Shaping an antibody Fv against a bacterial 2-oxoglutarate dehydrogenase E1 component-like protein

The binder covers a helical stretch of the target, along with neighbouring strands and loops, where acidic and basic side chains surround a hydrophobic patch. The target is a bacterial 2-oxoglutarate dehydrogenase complex dehydrogenase E1 component-like protein, possibly just one domain of it. All structures and effects on binding here are computed, not measured.

Target sequence: MKVLSIIEPWATLIKEGKKVIETRSWKTSYRGELYIHASNKKIKRNDAHTSELLKLIPNVPMGYGNIICKCRLVDCVYMDQEFLDMIQKDKQEFLCGEYSLGRYAWILEDVEILEKPIPAKGHLNIWNYEVSE

Starting Fv: VH: DVQLQESGPSLVKPSQTLSLTCSVTGDSLRYGLLSWIRKFPGNRLEYMGYVFLFRSRNYNPSLKSRISITRDTSKNQYYLDLNSVTTEDTATYYCANYFLRYWGQGTLVTVSA VL: DIVLTQSPATLSVTPGNSVSLSCRASQSVGNRLHWYQQKSHESPRLLIKYASELMSGIPSRFRGRGRGTRFRLSINSVETEDFGMYFCQQFGGITLTFGGGTKLEIK

Structure prediction before any mutation:
């Protein structure tokens, strides 16, 4: 299983379909099935930006330390000025990511919530989770 | 380089749906961005709408619920549907990509009884 | 929606002379304005992006200026190949809109 660790609330925003673009400073050539892991880093509740994000997922518990959903990574797009001017017109998506020159937009499709979250330790980058029986 | 080509009927009757295809060949659409634009008699251009990142859609409010832009990923084709047309929808229709840098050649659609 | 008003509607010029075309926006668009040329029997061609950035392959006699609500396209020493329609287009608002166009014709 290919897995990407994301801090909350961004991991849960993906699970709930409120966020469909993951923003990163690095590009990837990987395409295909991707599992989303919610890292253990706790939400800073006294932050105004975090408060706005949480309004998109009211009453949804955070998935700390679990693989919570799967999706399909379909594209990785470089953020130049033209991209930034277009993405700004999608106010919800723009709120849900860090959009600045030189970063990358990872386009996610077909998000499916896992019926049973899978406890796992997070790792950097795209990492492999070994399925145990 | 990307190449764009519009196709569809040249004559449509009032109250029908105008349906056009944009065929995309060559390089991939930059930003998954495809726009539809039309040019009326008298040389006025109207921006109709776009698909961005292969999924996000934005339509000109004047066209409201009459317009739909869709894609078929298996054929690298994009579609324009404009419902309930009138003679005022007579125009040359273009598809375009990347901040309107690459344009199709355009297709004239006449709406008449 | 942001309305773009282009003036004059028609501009007659003798080749060799210089011209300036105006585009005014009903609301500020910053520098989010493009200029296009459309010659007879051709698709529109992007000349200038972001108000002033000349596209590759466009002659240096074309120059764009402006920001906010007032923009101009200048053509120094007009050549016979320059005649046709010129459009401004904004992408500062939610909806993208075109100006009504200026026809550049031989005097």
């Amino acid at each position: 299983m290919k897995v990407l660790s994301i801090i909350e609330p961004w991991a849960t925003l993906i699970k709930e379909g409120k966020k469909v673009i993951e923003t990163r400073s690095w590009k990837t050539s990987y395409r295909g099935e991707l599992y989303i892991h919610a890292s253990n880093k706790k939400i800073k509740r006294n932050d105004a930006h975090t408060s706005e994000l949480l309004k998109l997922i009211p009453n949804v518990p955070m998935g700390y330390g679990n693989i919570i959903c799967k999706c399909r990574l379909v594209d990785c797009v470089y953020m130049d000025q033209e991209f930034l001017d277009m993405i700004q017109k999608d106010k919800q998506e723009f709120l849900c990511g860090e959009y600045s020159l030189g970063r990358y937009a990872w386009i996610l499709e077909d998000v499916e919530i896992l019926e049973k979250p899978i406890p796992a330790k997070g790792h950097l980058n795209i990492w492999n989770y070994e399925v145990s029986e | 380089d990307v190449q764009l080509q519009e196709s569809g009927p040249s004559l449509v009757k009032p109250s029908q749906t105008l349906s056009l295809t944009c065929s995309v060949t060559g390089d991939s659409l930059r930003y998954g961005l495809l726009s539809w634009i039309r040019k009326f008699p008298g040389n006025r251009l109207e921006y109709m709408g776009y698909v961005f990142l292969f999924r996000s859609r934005n339509y000109n409010p004047s066209l409201k619920s009459r317009i739909s832009i869709t894609r078929d990923t298996s054929k690298n084709q994009y579609y324009l549907d404009l419902n309930s047309v009138t003679t005022e929808d007579t125009a040359t229709y273009y598809c375009a990509n990347y901040f309107l840098r690459y344009w199709g050649q355009g297709t004239l659609v006449t709406v008449s009884a | 929606d942001i309305v773009l008003t282009q003036s004059p509607a028609t501009l007659s010029v003798t080749p060799g002379n210089s011209v300036s075309l105006s585009c005014r926006a009903s609301q500020s668009v910053g520098n989010r304005l493009h200029w296009y040329q459309q010659k007879s029997h051709e698709s529109p061609r992007l000349l200038i992006k972001y108000a002033s950035e000349l596209m590759s392959g466009i002659p240096s006699r074309f120059r764009g200026r402006g920001r906010g609500t007032r923009f101009r396209l200048s053509i120094n020493s007009v050549e016979t190949e320059d005649f046709g329609m010129y459009f401004c287009q904004q992408f500062g608002g939610i909806t993208l809109t075109f100006g009504g166009g200026t026809k550049l014709e031989i005097k």

Numbering is sequential along each chain. Binder residues are marked heavy or light, and all others belong to the target. Each step is made on, and compared with, the current lead, the best design so far.

What happens with light p.Tyr50Phe? It is predicted to impair binding severely. Light Tyr50, in CDR-L2, lies against Gln81, Glu82 and Asp85, and hydrogen bonds to Asp85 and the Gln81 backbone. With phenylalanine, no reliable pose emerges. Since only the hydroxyl is removed, that group probably helps secure the ring on this polar surface.

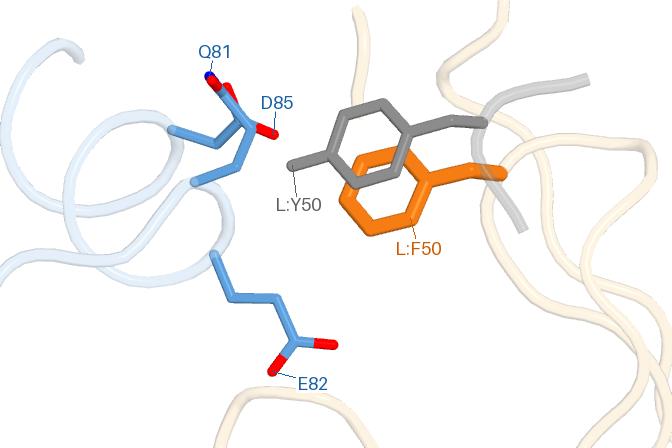
Light p.Tyr50Phe beside Gln81, Glu82 and Asp85, with the old side chain gray, the new one orange and target residues blue. In every panel, a dashed line is a polar contact in that particular model; the text follows the consensus of the predictions, so the two can differ.

How does heavy p.Tyr31Phe fare? Predicted affinity is essentially unchanged. This CDR-H1 tyrosine touches Val77, Asp80, Glu82 and Phe83, hydrogen bonding to the acidic residues, while phenylalanine keeps only Val77. Heavy Leu33 gains Met86 and heavy Phe54 gains Glu109, which may offset the losses. The replacement is not kept.

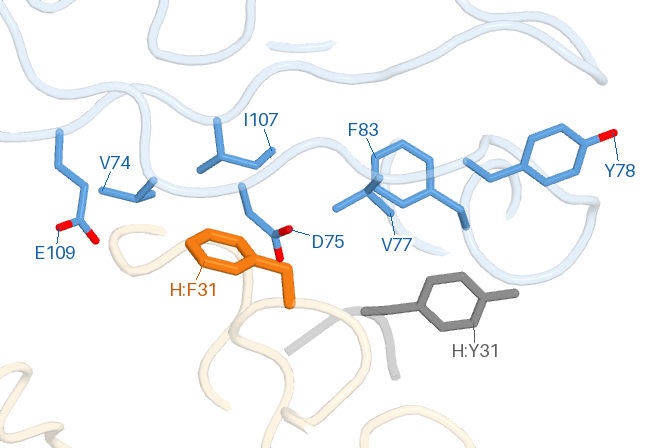
Heavy p.Tyr31Phe with target residues including Val77, Phe83 and Ile107.

What does heavy p.Phe54Tyr do? It leaves predicted binding about the same. In CDR-H2, phenylalanine only grazes Asp75, whereas tyrosine rests against it and forms a hydrogen bond. Heavy Tyr98 meanwhile loses its hold on Glu82, so the changes may cancel. The starting design remains the current lead.

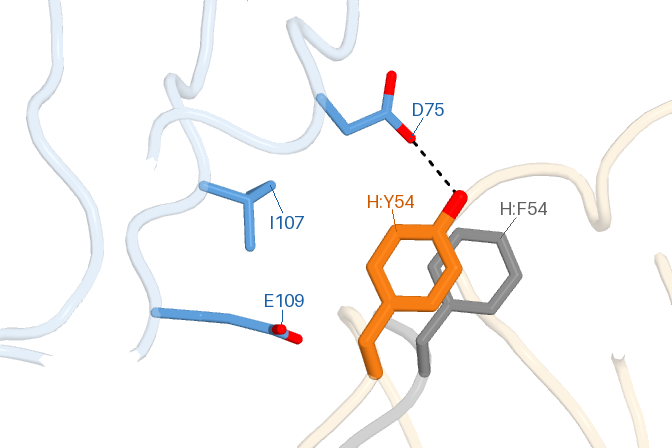
Heavy p.Phe54Tyr near Asp75, Ile107 and Glu109.

And heavy p.Tyr50Val? Predicted affinity is lower. This CDR-H2 tyrosine leans on Met86, but valine makes no lasting contact with the target. The binder shifts, and heavy Tyr31 lets go of Asp80 and its packing against Glu82. Valine is probably too short to support this part of the interface, and it is dropped.

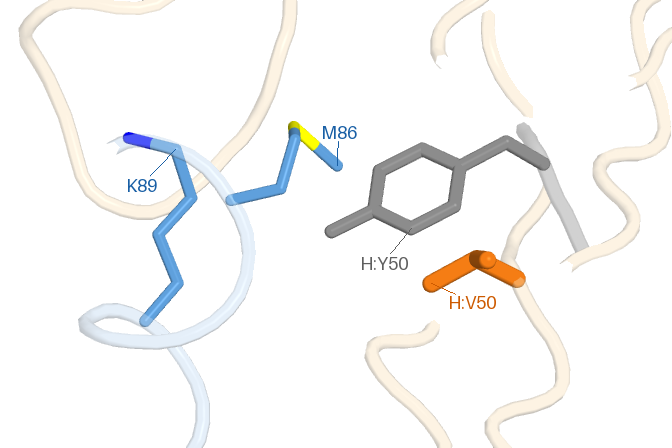
Heavy p.Tyr50Val with Met86 and Lys89.

What follows from light p.Tyr50Thr? Predicted affinity falls sharply. The tyrosine's contacts with Gln81, Glu82 and Asp85 give way to a complex with no dependable pose. Threonine does carry a hydroxyl, but close to the backbone, which suggests that the group needs the ring's reach to be useful.

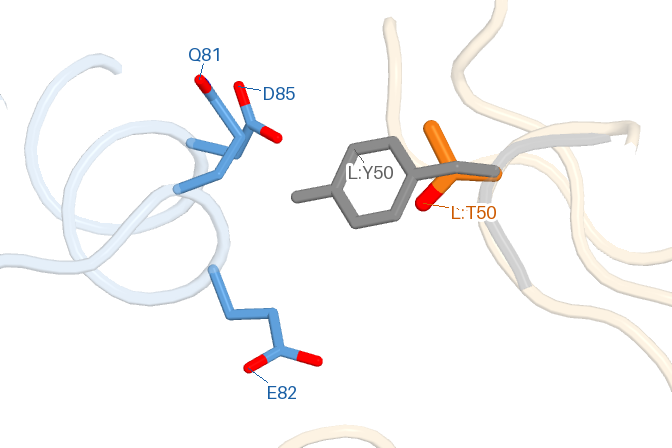
Light p.Tyr50Thr laid onto the earlier design's pose, with Gln81, Glu82 and Asp85.

How does heavy p.Phe52Trp + p.Leu53Val + p.Phe99Gly compare? The set is predicted to impair binding. In CDR-H2, heavy Trp52 keeps the phenylalanine's contacts with Phe83, Met86 and Ile87 and adds Ile21. Heavy Val53, however, gives up the leucine's packing on Ile21, Phe83 and Ile107, and heavy Gly99 in CDR-H3 loses Glu82 and Met86. The lost packing may outweigh the larger ring, though no single replacement can be blamed. None is kept.

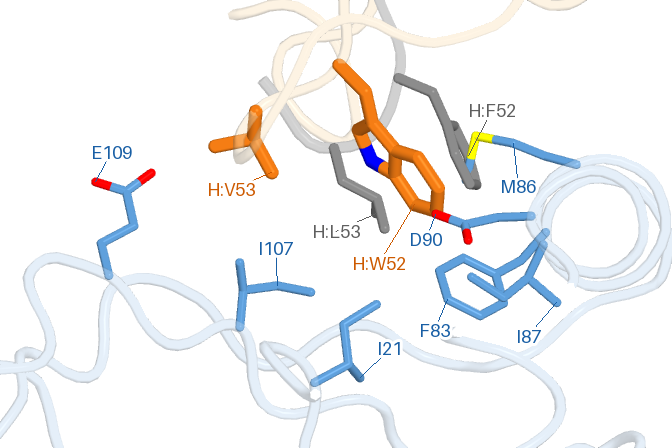
Heavy p.Phe52Trp + p.Leu53Val with target residues including Ile21, Phe83, Met86 and Ile107.

What about light p.Tyr50Arg + p.Phe91Tyr + p.Gly93Ala? Together they lower predicted affinity. Light Arg50 forms a salt bridge with Glu82 but lacks the tyrosine's hydrogen bonds to Gln81 and Asp85. In CDR-L3, light Tyr91 and Ala93 lose the backbone hydrogen bonds their predecessors make to Lys89, and the packing on Asp85 fades. The new charge pair apparently cannot cover these combined losses, and the current lead stands.

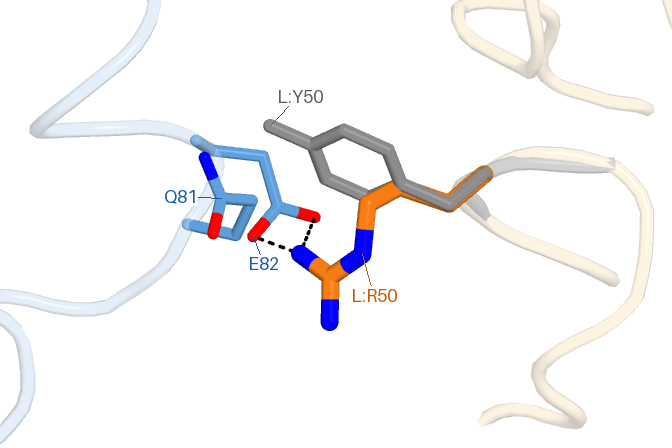
Light p.Tyr50Arg with Gln81 and Glu82, the old binder laid onto the new pose.

Where does light p.Tyr50Leu leave the design? Its predicted affinity is lower. Leucine merely brushes Gln81 and cannot reproduce the tyrosine's hydrogen bonds, while heavy Tyr31 and Leu53 also lose packing. Hydrophobic bulk alone seems a poor match for this site. The contacts do not explain why leucine costs less than phenylalanine.

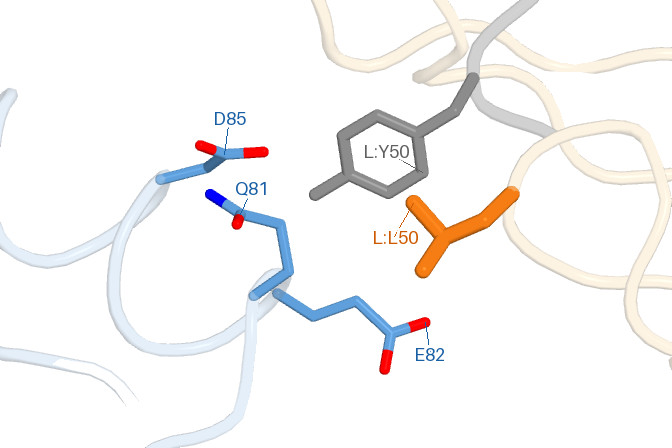
Light p.Tyr50Leu beside Gln81, Glu82 and Asp85.

What is the effect of light p.Ile94Asp? It is predicted to improve binding. The CDR-L3 isoleucine rests on Lys89, whereas aspartate forms a salt bridge with Lys91. Heavy Leu33 also picks up Met86, although heavy Tyr98 loses its packing on Glu82. A negative charge plausibly suits this lysine-bearing edge better than a hydrocarbon does. This design becomes the current lead.

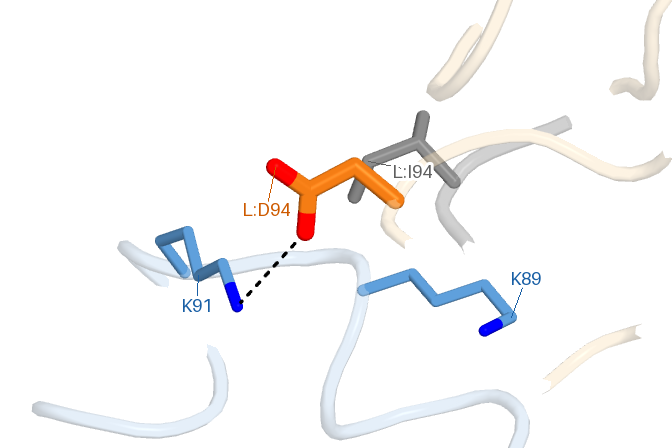
Light p.Ile94Asp with Lys89 and Lys91.

What comes of heavy p.Leu33Asp + p.Phe52Leu + light p.Asp94Thr? Predicted affinity drops. Heavy Asp33, in CDR-H1, loses the leucine's contact with Met86. Heavy Leu52 retains Met86 and Ile87 but not Phe83, and light Thr94 cannot make the Lys91 salt bridge. Thinner hydrophobic packing and the missing charge pair could each contribute. The current lead keeps light Asp94.

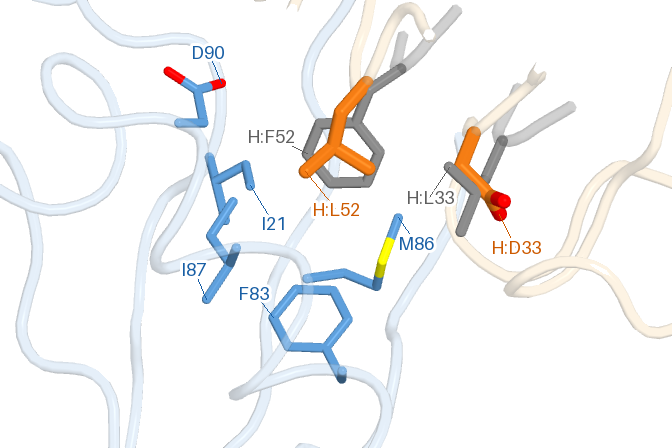
Heavy p.Phe52Leu + p.Leu33Asp with target residues including Phe83, Met86 and Ile87.

How does heavy p.Phe54Ser + light p.Tyr50His + p.Gly92Ala perform? This combination is predicted to impair binding. Heavy position 54 only skims Glu109 before and after, as light position 92 does Lys89. Light His50 loses the tyrosine's hydrogen bonds and hardly reaches Gln81 and Glu82. That makes histidine the likeliest cause, though it is not tested alone. The set is discarded.

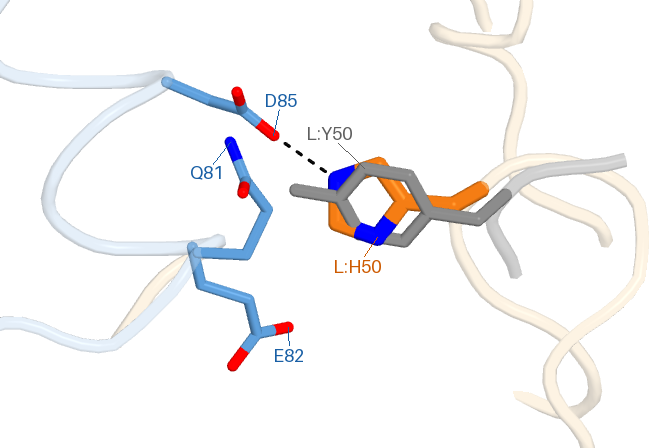
Light p.Tyr50His beside Gln81, Glu82 and Asp85.

What does light p.Leu96Gly change? Predicted affinity stays about level. The CDR-L3 leucine touches Lys89, and glycine has no side chain to do so. Light Phe91 moves its packing from Asp85 to Met86. The leucine's contact seems dispensable, or is compensated by that rearrangement, but the current lead retains it.

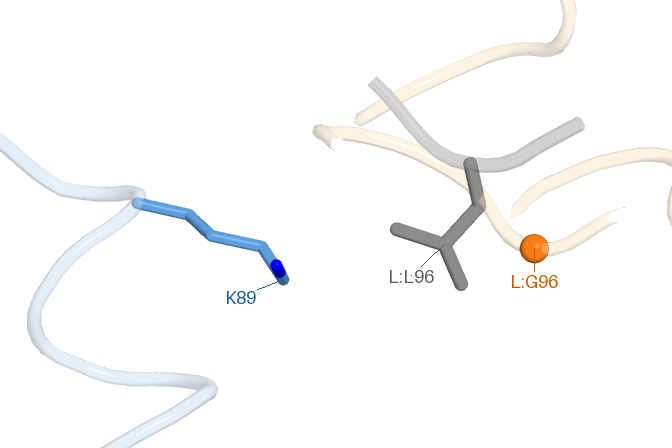
Light p.Leu96Gly next to Lys89.

What happens with heavy p.Phe52Thr + p.Phe54Thr + p.Phe99Leu? Predicted affinity is higher. The binder shifts, and heavy Thr52 trades the phenylalanine's packing on Phe83, Met86 and Ile87 for a hydrogen bond to Asp90. Heavy Thr54, replacing a ring that scarcely meets Glu109, bonds to Asp90 through side chain and backbone and touches Gln92 and Glu93. Heavy Leu99 keeps Met86 and exchanges Glu82 for Asp85 and Lys89.

Elsewhere, heavy Tyr31 gains Met86, which heavy Tyr50 leaves, and heavy Arg30 pairs with Glu109 despite approaching the like-charged Arg72. Small hydroxyl-bearing side chains seem well suited to the Asp90 carboxylate, but the credit belongs to the whole set, which joins light Asp94 in the current lead.

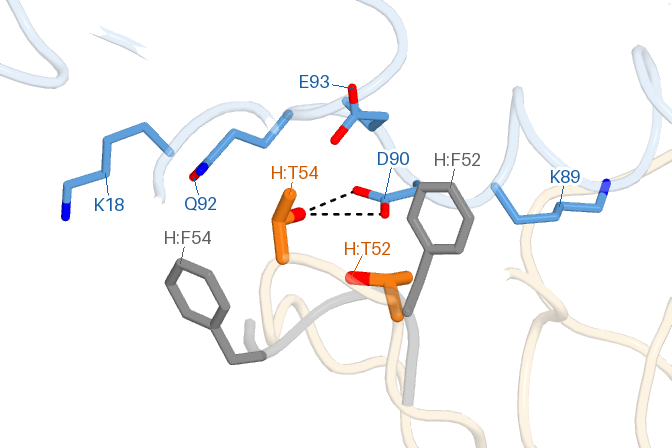
Heavy p.Phe54Thr + p.Phe52Thr with target residues including Asp90, Gln92 and Glu93, the old binder laid onto the new pose.

How does light p.Tyr50Trp turn out? Predicted affinity is far lower. Tryptophan still lies against Gln81, Glu82 and Asp85, but the tyrosine's hydrogen bonds to Asp85 and to the backbone of Gln81 and Glu82 disappear. As with the other replacements here, the precisely placed hydroxyl appears to be what is missing. Tyrosine stays.

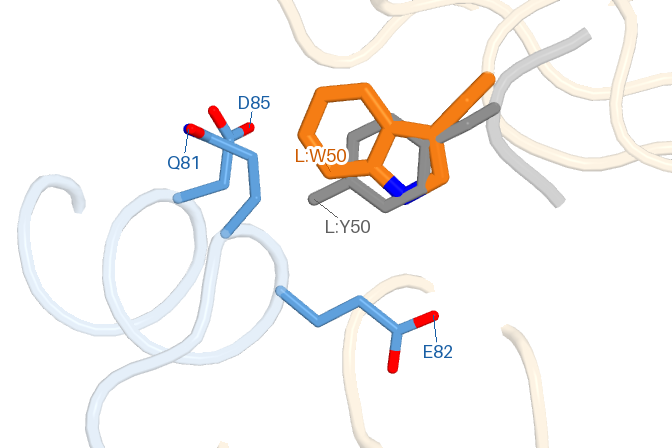
Light p.Tyr50Trp beside Gln81, Glu82 and Asp85.

And what of heavy p.Leu33Gln + p.Thr52Lys + light p.Lys49Ala? They are predicted to impair binding greatly. Heavy Gln33 keeps Met86 but loses Lys89. Heavy Lys52 gives up the threonine's hydrogen bond to Asp90 and forms no salt bridge in return. Light Ala49, in the framework, removes the salt bridge to Glu82. The pose moves, with heavy Arg30 swapping Glu109 for Asp80. Losing polar anchors on both chains may explain the drop, but their shares are unknown.

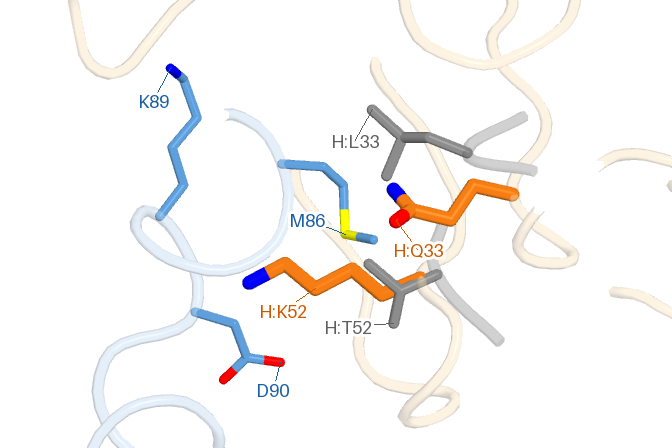
Heavy p.Thr52Lys + p.Leu33Gln with Met86, Lys89 and Asp90, the old binder laid onto the new pose.

Which design is best overall? It carries heavy p.Phe52Thr + p.Phe54Thr + p.Phe99Leu + light p.Ile94Asp. Its predicted affinity is much higher than the starting design's, and its interface is modelled with confidence.

Final Fv: VH: DVQLQESGPSLVKPSQTLSLTCSVTGDSLRYGLLSWIRKFPGNRLEYMGYVTLTRSRNYNPSLKSRISITRDTSKNQYYLDLNSVTTEDTATYYCANYLLRYWGQGTLVTVSA VL: DIVLTQSPATLSVTPGNSVSLSCRASQSVGNRLHWYQQKSHESPRLLIKYASELMSGIPSRFRGRGRGTRFRLSINSVETEDFGMYFCQQFGGDTLTFGGGTKLEIK

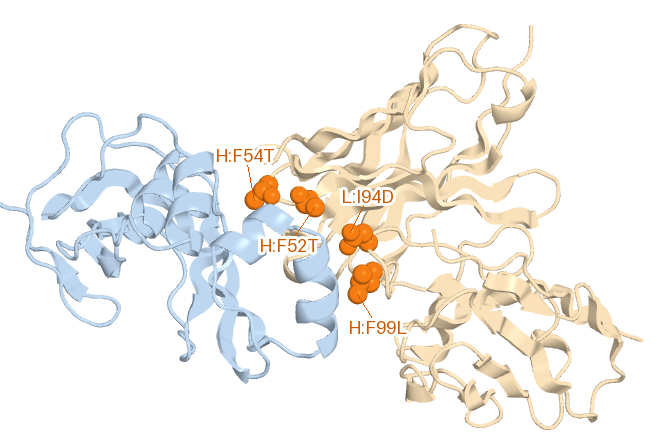
The whole final complex, with the target pale blue, the binder pale orange and side chains that differ from the start as orange spheres.

What does this target want from a binder? The predictions most clearly favor tyrosine at light 50, hydrogen bonding along Gln81, Glu82 and Asp85. Around it, the final model places positive charges, with light Lys49 and heavy Arg101 at Glu82 and light Arg32 at Asp85. They also favor aspartate at light 94 facing Lys91 and, as a set, threonines at heavy 52 and 54 facing Asp90 with leucine at heavy 99. Met86 is covered by the rings and aliphatic side chains of heavy Tyr31, Leu33, Tyr98 and Leu99. Lys89 takes hydrogen bonds from heavy Tyr50 and the backbones of light Phe91 and Gly93.

The predictions argue against replacing light Tyr50, even with another aromatic residue, and against shortening heavy Tyr50 to valine. Less certainly, because the evidence comes from combinations, they discourage polar residues at heavy 33, disturbing the CDR-L3 backbone bonds to Lys89, and giving up the anchors on Glu82 and Asp90.